# Redesigning a minibinder against a bacterial MarR regulator

The target is a bacterial transcriptional regulator of the MarR family, and the starting binder is a helical protein of 94 residues.

Target sequence: MARTHKKVRFLPKGKRKHTEASAAKGVEEVLRILEGRWKLVILFHLFGGQVRRFSELRRSIPLVSEKMLIQQLRHMERDGVVRRFVHHQVPPKVEYSLTDWGQALCPALDALLTWVERRPSTEAVPIRPNHGTPLRTIDRASSAHQTD

Starting binder: SNMEELARLLRESLDDEELTREAAREFKRRLTEIFERMVRNGELGYFVEPYLRGLIEETARLIRLGDEEEMRRRLKALIRSAIKFVAVVQEHNQ

The binder docks with its third and fourth helices. On the third, Tyr46, Phe47 and Val48 make backbone hydrogen bonds to the target's Asp110, with their side chains against the neighboring surface, while Tyr51 lies on the target's Gly48 and Gln103. On the fourth, Ser81 and Lys84 engage the target's Asp100, and Phe85, Val88, Val89 and His92 cover the target helix from Gln103 to Pro107.

All structures and binding effects here are computed by a model, not measured. Each step changes the binder and is compared with the reference, the best design so far, which is initially the starting one.

1. What happens with Phe47Tyr, Val48Ala and Tyr51Met? Result: The trio is predicted to impair binding severely, and the model finds no reliable docking. In the reference, the binder's Phe47 nestles among the target's Phe47, Cys106, Leu109, Asp110 and Leu113. A hydroxyl may fit poorly in that mostly oily patch, but the other changes also remove packing surface, so the blame cannot be assigned.

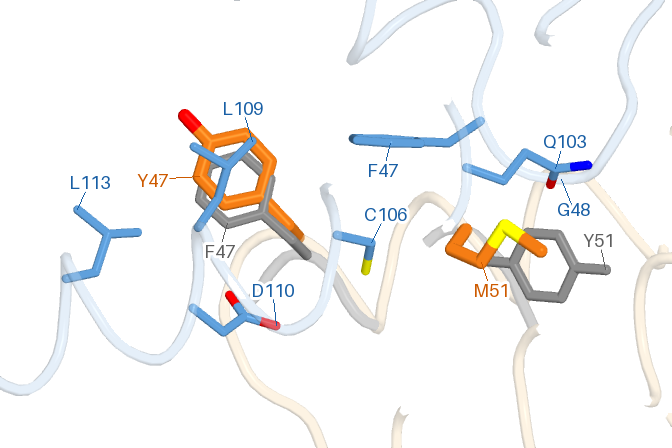
Phe47Tyr and Tyr51Met near the target's Phe47, Gly48, Gln103 and Leu113, with old side chains in gray, new ones in orange and target residues in blue. Each close-up shows one of several predicted models, with close polar atoms joined by dashes; the description keeps to bonds found in a majority of the models.

2. How do Gly45Ala, Val48Ile and Tyr51Arg fare? Result: This is a much poorer predicted binder, with no dependable placement on the target. The binder's Gly45, in a loop, only grazes the target's Asp110, and Val48 sits against the target's Cys106 and Pro107. Extra bulk could crowd either spot, while arginine puts a flexible, charged chain where a flat ring lay.

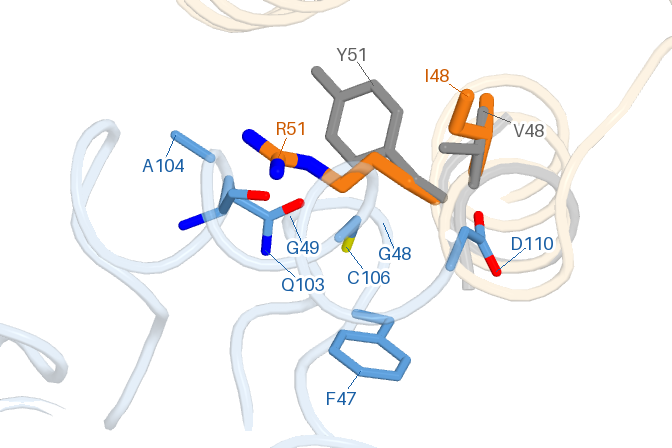
Tyr51Arg and Val48Ile, laid onto the reference pose, near the target's Gly48, Gln103, Cys106 and Asp110.

3. What about Gly54Ala with Phe85Leu? Result: The pair is far less likely to bind, by the model, which cannot settle on a complex. The binder's Phe85 spans the target's Gln103, Cys106 and Pro107, and leucine offers a smaller surface. Gly54 skims the target's Gly48 and Gln50, so even an added methyl group might get in the way.

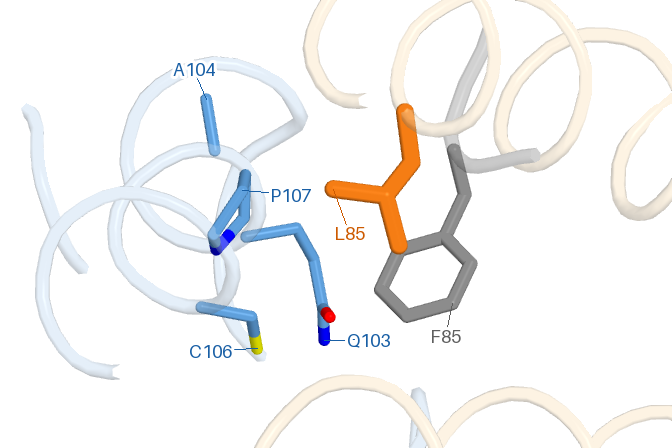
Phe85Leu beside the target's Gln103, Ala104, Cys106 and Pro107.

4. What do Val48Gly and Tyr51Gln do together? Result: They are predicted to impair binding greatly, leaving the docking uncertain. Glycine removes the side chain that met the target's Cys106 and Pro107, and also tends to destabilize helices. Glutamine probably covers the target's Gly48 and Gln103 less well than a tyrosine ring.

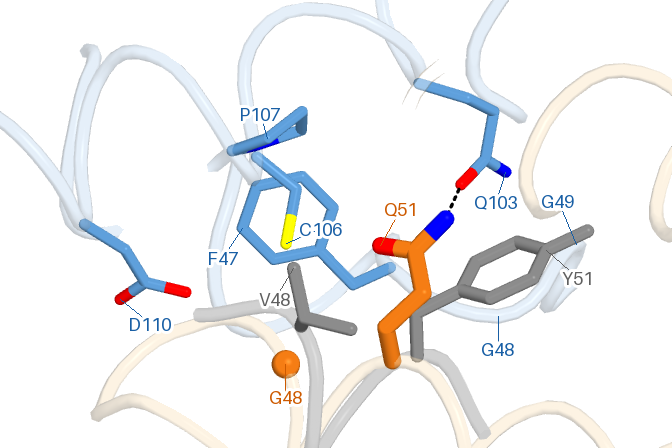
Tyr51Gln and Val48Gly near the target's Gly48, Gln103, Cys106 and Pro107.

5. How does the design respond to Glu57Asp and Phe85Met? Result: It becomes a poorer predicted binder, though it still docks. The binder's Met85 reaches the same target residues as the ring did, and Val88 adds contact with the target's Pro107. The shorter Asp57 loses a faint touch on the target's Gln50. The contacts explain little here, although flexible methionine may pack less firmly.

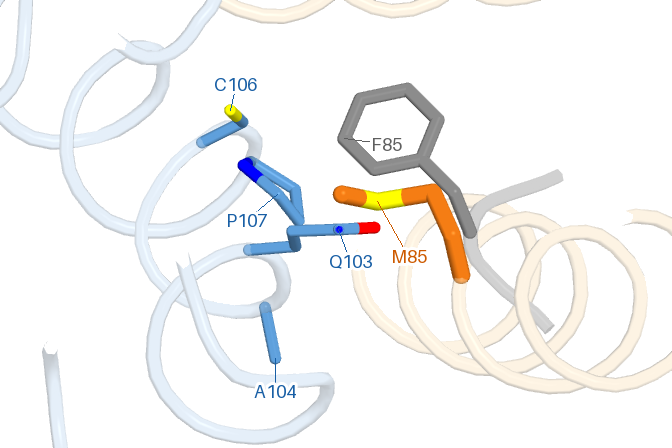
Phe85Met against the target's Gln103, Cys106 and Pro107.

6. What follows from Phe47Leu, Tyr51Glu and Phe85Val? Result: The variant is much less likely to bind, by the model, and has no trustworthy bound position. Three aromatic rings leave the interface at once. Leucine and valine remain hydrophobic but probably leave gaps, and glutamate brings a charge to the surface by the target's Gly48 and Gln103.

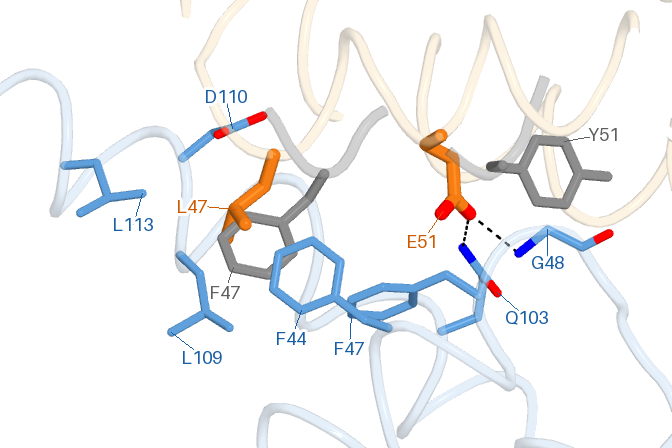
Phe47Leu and Tyr51Glu near the target's Phe47, Gly48, Gln103 and Leu113.

7. What is the effect of Tyr51Leu, Lys84Ala and Phe85Trp? Result: A far poorer predicted binder emerges, one the model cannot place with confidence. Alanine cannot make the binder's Lys84 salt bridge to the target's Asp100. Tryptophan may be too large for the space over the target's Cys106 and Pro107, and position 51 again loses its ring.

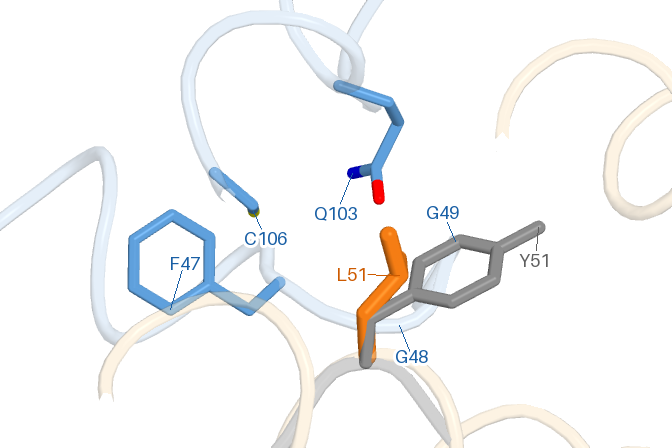
Tyr51Leu, laid onto the reference pose, near the target's Gly48, Gly49 and Gln103.

8. Where do Phe47Asp and Phe85Tyr lead? Result: They are predicted to impair binding sharply, and no convincing complex forms. Aspartate would put a negative charge in a hydrophobic patch, right beside the target's negative Asp110. That is a plausible cause, but it leaves the effect of the new hydroxyl at binder position 85 unknown.

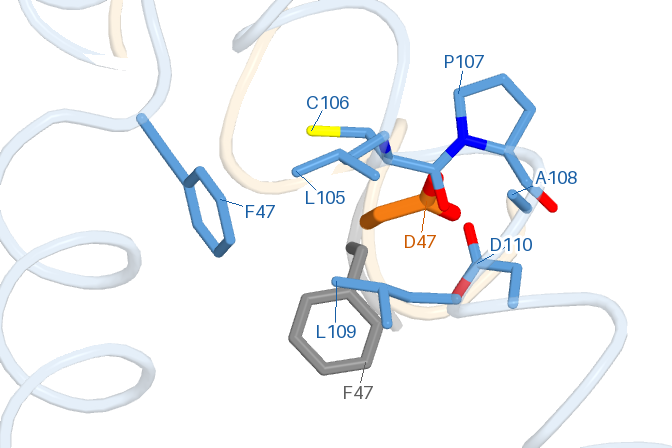
Phe47Asp, laid onto the reference pose, near the target's Phe47, Cys106, Leu109 and Asp110.

9. How about Tyr51Ser, Glu57Ser and Phe85Ile? Result: By the model, this design is far less likely to bind, and its docking is unresolved. The binder's Glu57 had only a marginal contact. The likelier costs are the two rings flanking the target's Gln103, since neither small serine nor branched isoleucine offers a broad, flat face.

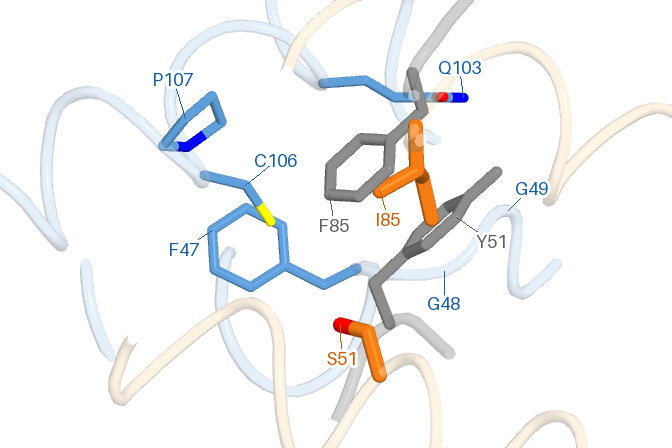
Tyr51Ser and Phe85Ile near the target's Gly48, Gln103, Cys106 and Pro107.

10. What comes of Val48Ile with Tyr51Leu? Result: The pair makes a much poorer predicted binder, again without a reliable docking. Both new side chains are hydrophobic, so oiliness alone seems insufficient. Shape may matter, whether through crowding at the target's Cys106 and Pro107 or lost cover over its Gly48.

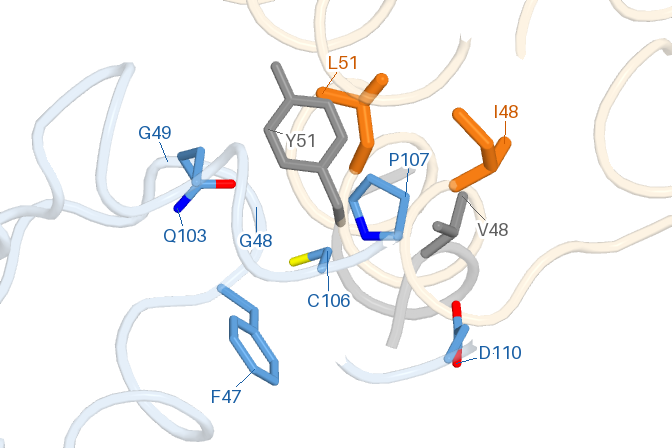
Tyr51Leu and Val48Ile, laid onto the reference pose, near the target's Gly48, Gln103, Cys106 and Pro107.

11. What happens with Pro50Val and Ser81Arg? Result: They are predicted to improve binding greatly, and this design becomes the reference. The binder's Pro50 only brushed the target, whereas Val50 presses against the target's Phe44 and Phe47, plausibly extending the hydrophobic patch. Arg81 turns a hydrogen bond with the target's Asp100 into a salt bridge, though it lies near the target's like-charged Arg83. Elsewhere on the binder, Glu58 gains contact with the target's Gln50, Arg61 approaches the target's Arg52, and Lys84 loses its packing against the target's Asp100. The two changes' contributions are not separated.

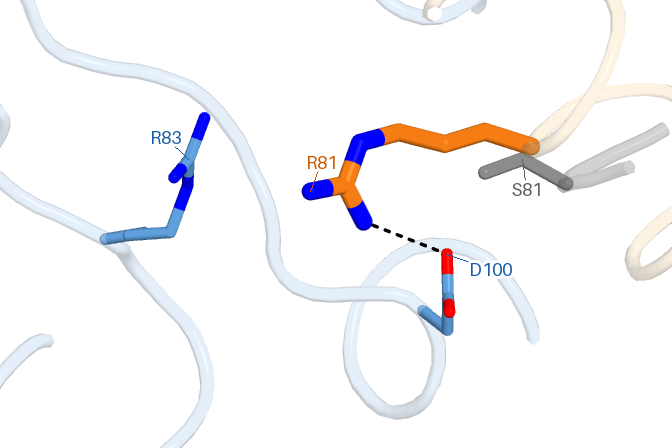
Ser81Arg with the target's Arg83 and Asp100.

12. How do Tyr46Lys and Leu55Thr compare with the new reference? Result: They are predicted to impair binding and are dropped. The binder's Lys46 keeps the backbone bond to the target's Asp110 but loses the ring's contacts with the target's Phe44 and Leu113. Thr55 gains hydrogen bonds and packing at the target's Gly48, which leucine hardly reached. Those gains may not repay the lost hydrophobic cover.

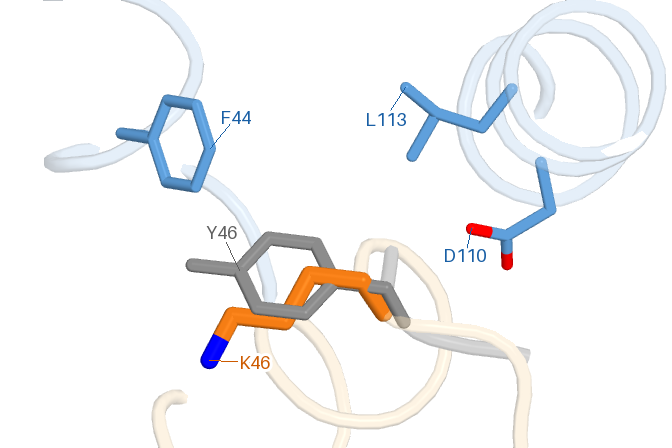
Tyr46Lys near the target's Phe44, Asp110 and Leu113.

13. What do Val48Thr and Glu58Gln bring? Result: Predicted binding is about unchanged, and the reference stays. Threonine, similar to valine in shape, gives up packing on the target's Cys106 and Pro107 but adds a hydrogen bond to its Asp110. The binder's Gln58 trades contact with the target's Gln50 and a salt bridge to its Arg52 for a hydrogen bond to its Gly48 backbone. Smaller gains and losses occur elsewhere, and the exchanges may cancel.

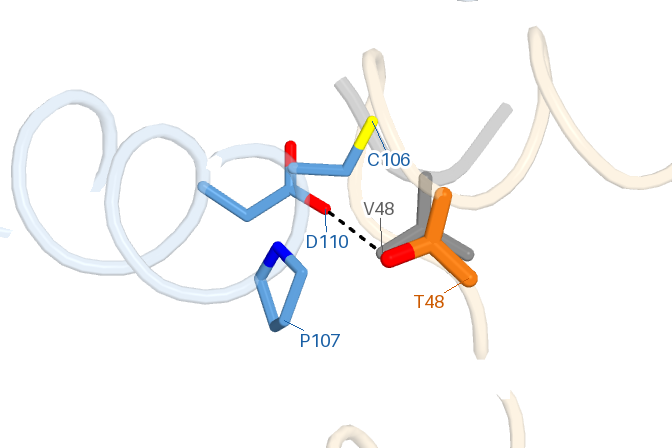
Val48Thr beside the target's Cys106, Pro107 and Asp110.

14. What about Phe47Ile, Gly54Met and Arg61Glu? Result: The design is much less likely to bind, by the model, and no clear bound arrangement survives. Isoleucine probably underfills the site between the target's Phe44, Phe47 and Leu113, while methionine may crowd the target's loop around Gly48. The binder's Arg61 had bonded to the target's Val51 backbone. Glutamate could suit the target's nearby Arg52, but any such benefit is hidden.

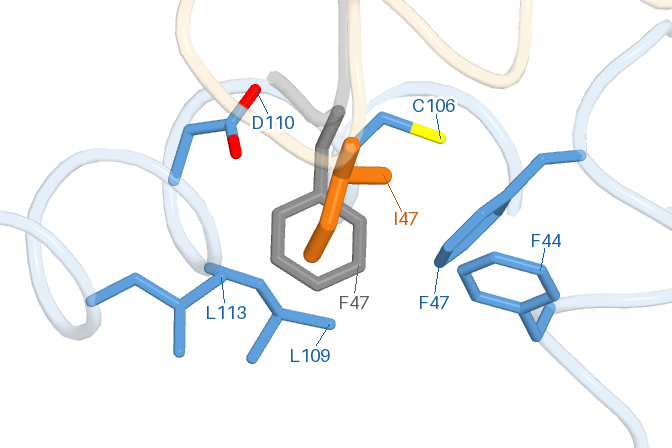
Phe47Ile near the target's Phe44, Phe47, Leu109 and Leu113.

15. How do Gly66Glu, Leu75Met and Arg81Ser fare? Result: This is a better predicted binder and becomes the reference. Binder positions 66 and 75 make no lasting target contact before or after, so any effect there is probably indirect. Ser81 restores the hydrogen bond to the target's Asp100 and removes the positive charge near its Arg83, while the binder's Arg61 now rests against the target's Arg52. Arginine at 81 is dispensable in this setting, which suggests that Val50 drove the gain in step 11.

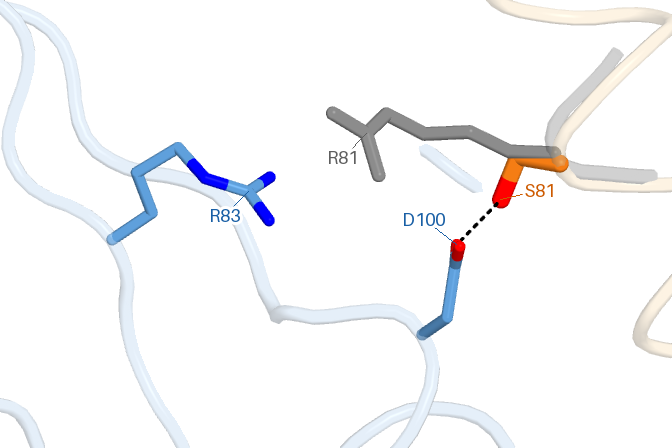
Arg81Ser with the target's Arg83 and Asp100.

16. What is the effect of Leu55Ile, Glu57Lys and Leu78Ile? Result: They are predicted to impair binding heavily and are discarded. The binder's Ile55 gains packing and a backbone hydrogen bond at the target's Gly48, but Ile78 loses leucine's contact with the target's Gly49. Lys57 places a positive charge near the target's Arg52, a likely repulsion. The binder's Tyr46, Val50 and Glu58 also lose contacts, suggesting a wider disturbance.

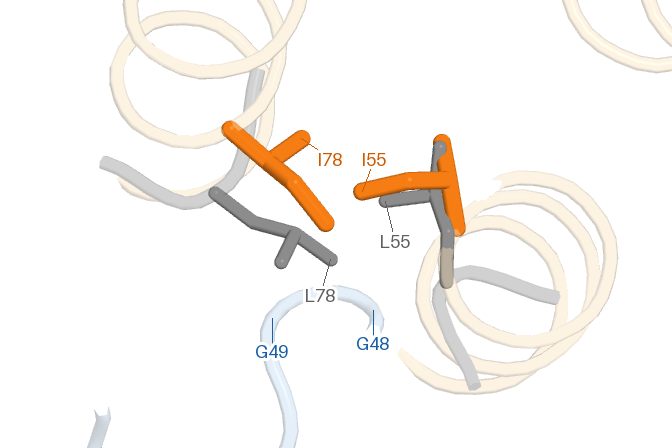
Leu55Ile and Leu78Ile near the target's Gly48 and Gly49.

The best design overall comes from step 15. It carries Pro50Val, Gly66Glu and Leu75Met, with serine back at 81, and is a far better predicted binder than the start, with a confidently modelled interface.

Final binder: SNMEELARLLRESLDDEELTREAAREFKRRLTEIFERMVRNGELGYFVEVYLRGLIEETARLIRLEDEEEMRRRMKALIRSAIKFVAVVQEHNQ

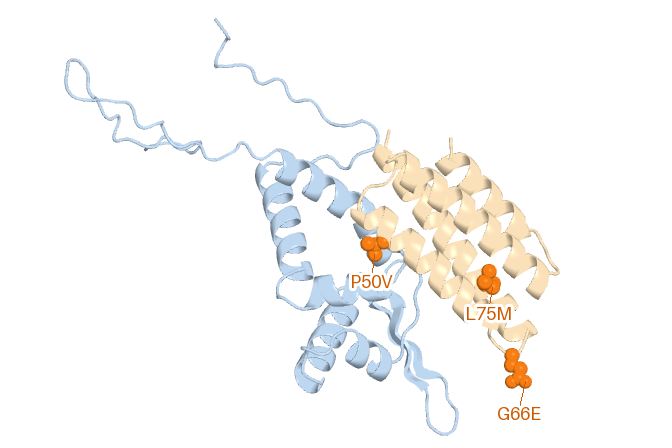
The final complex, with the target in pale blue, the binder in pale orange and side chains that differ from the start as orange spheres.

What does this target want? The predictions favor keeping the binder's aromatic rings: Tyr46 and Phe47 on the hydrophobic patch around the target's Phe44, Phe47 and Leu113, Tyr51 over its Gly48 and Gln103, and Phe85 over its Cys106 and Pro107. Every variant replacing one fared worse, though always alongside other changes. They also favor a compact hydrophobic side chain such as valine at binder position 50, and a valine-sized one at 48, with the backbone of 46 to 48 bonded to the target's Asp110.

Around that core, the best design uses Ser81 and Lys84 to meet the target's Asp100, Glu58 and Arg74 for salt bridges to the target's Arg52 and Glu95, and Leu78, Val88 and His92 for further packing. The predictions caution, tentatively, against bulk at binder position 54, negative charge at 47, positive charge at 57, and giving up hydrophobic contact for hydrogen bonds to the target's Gly48.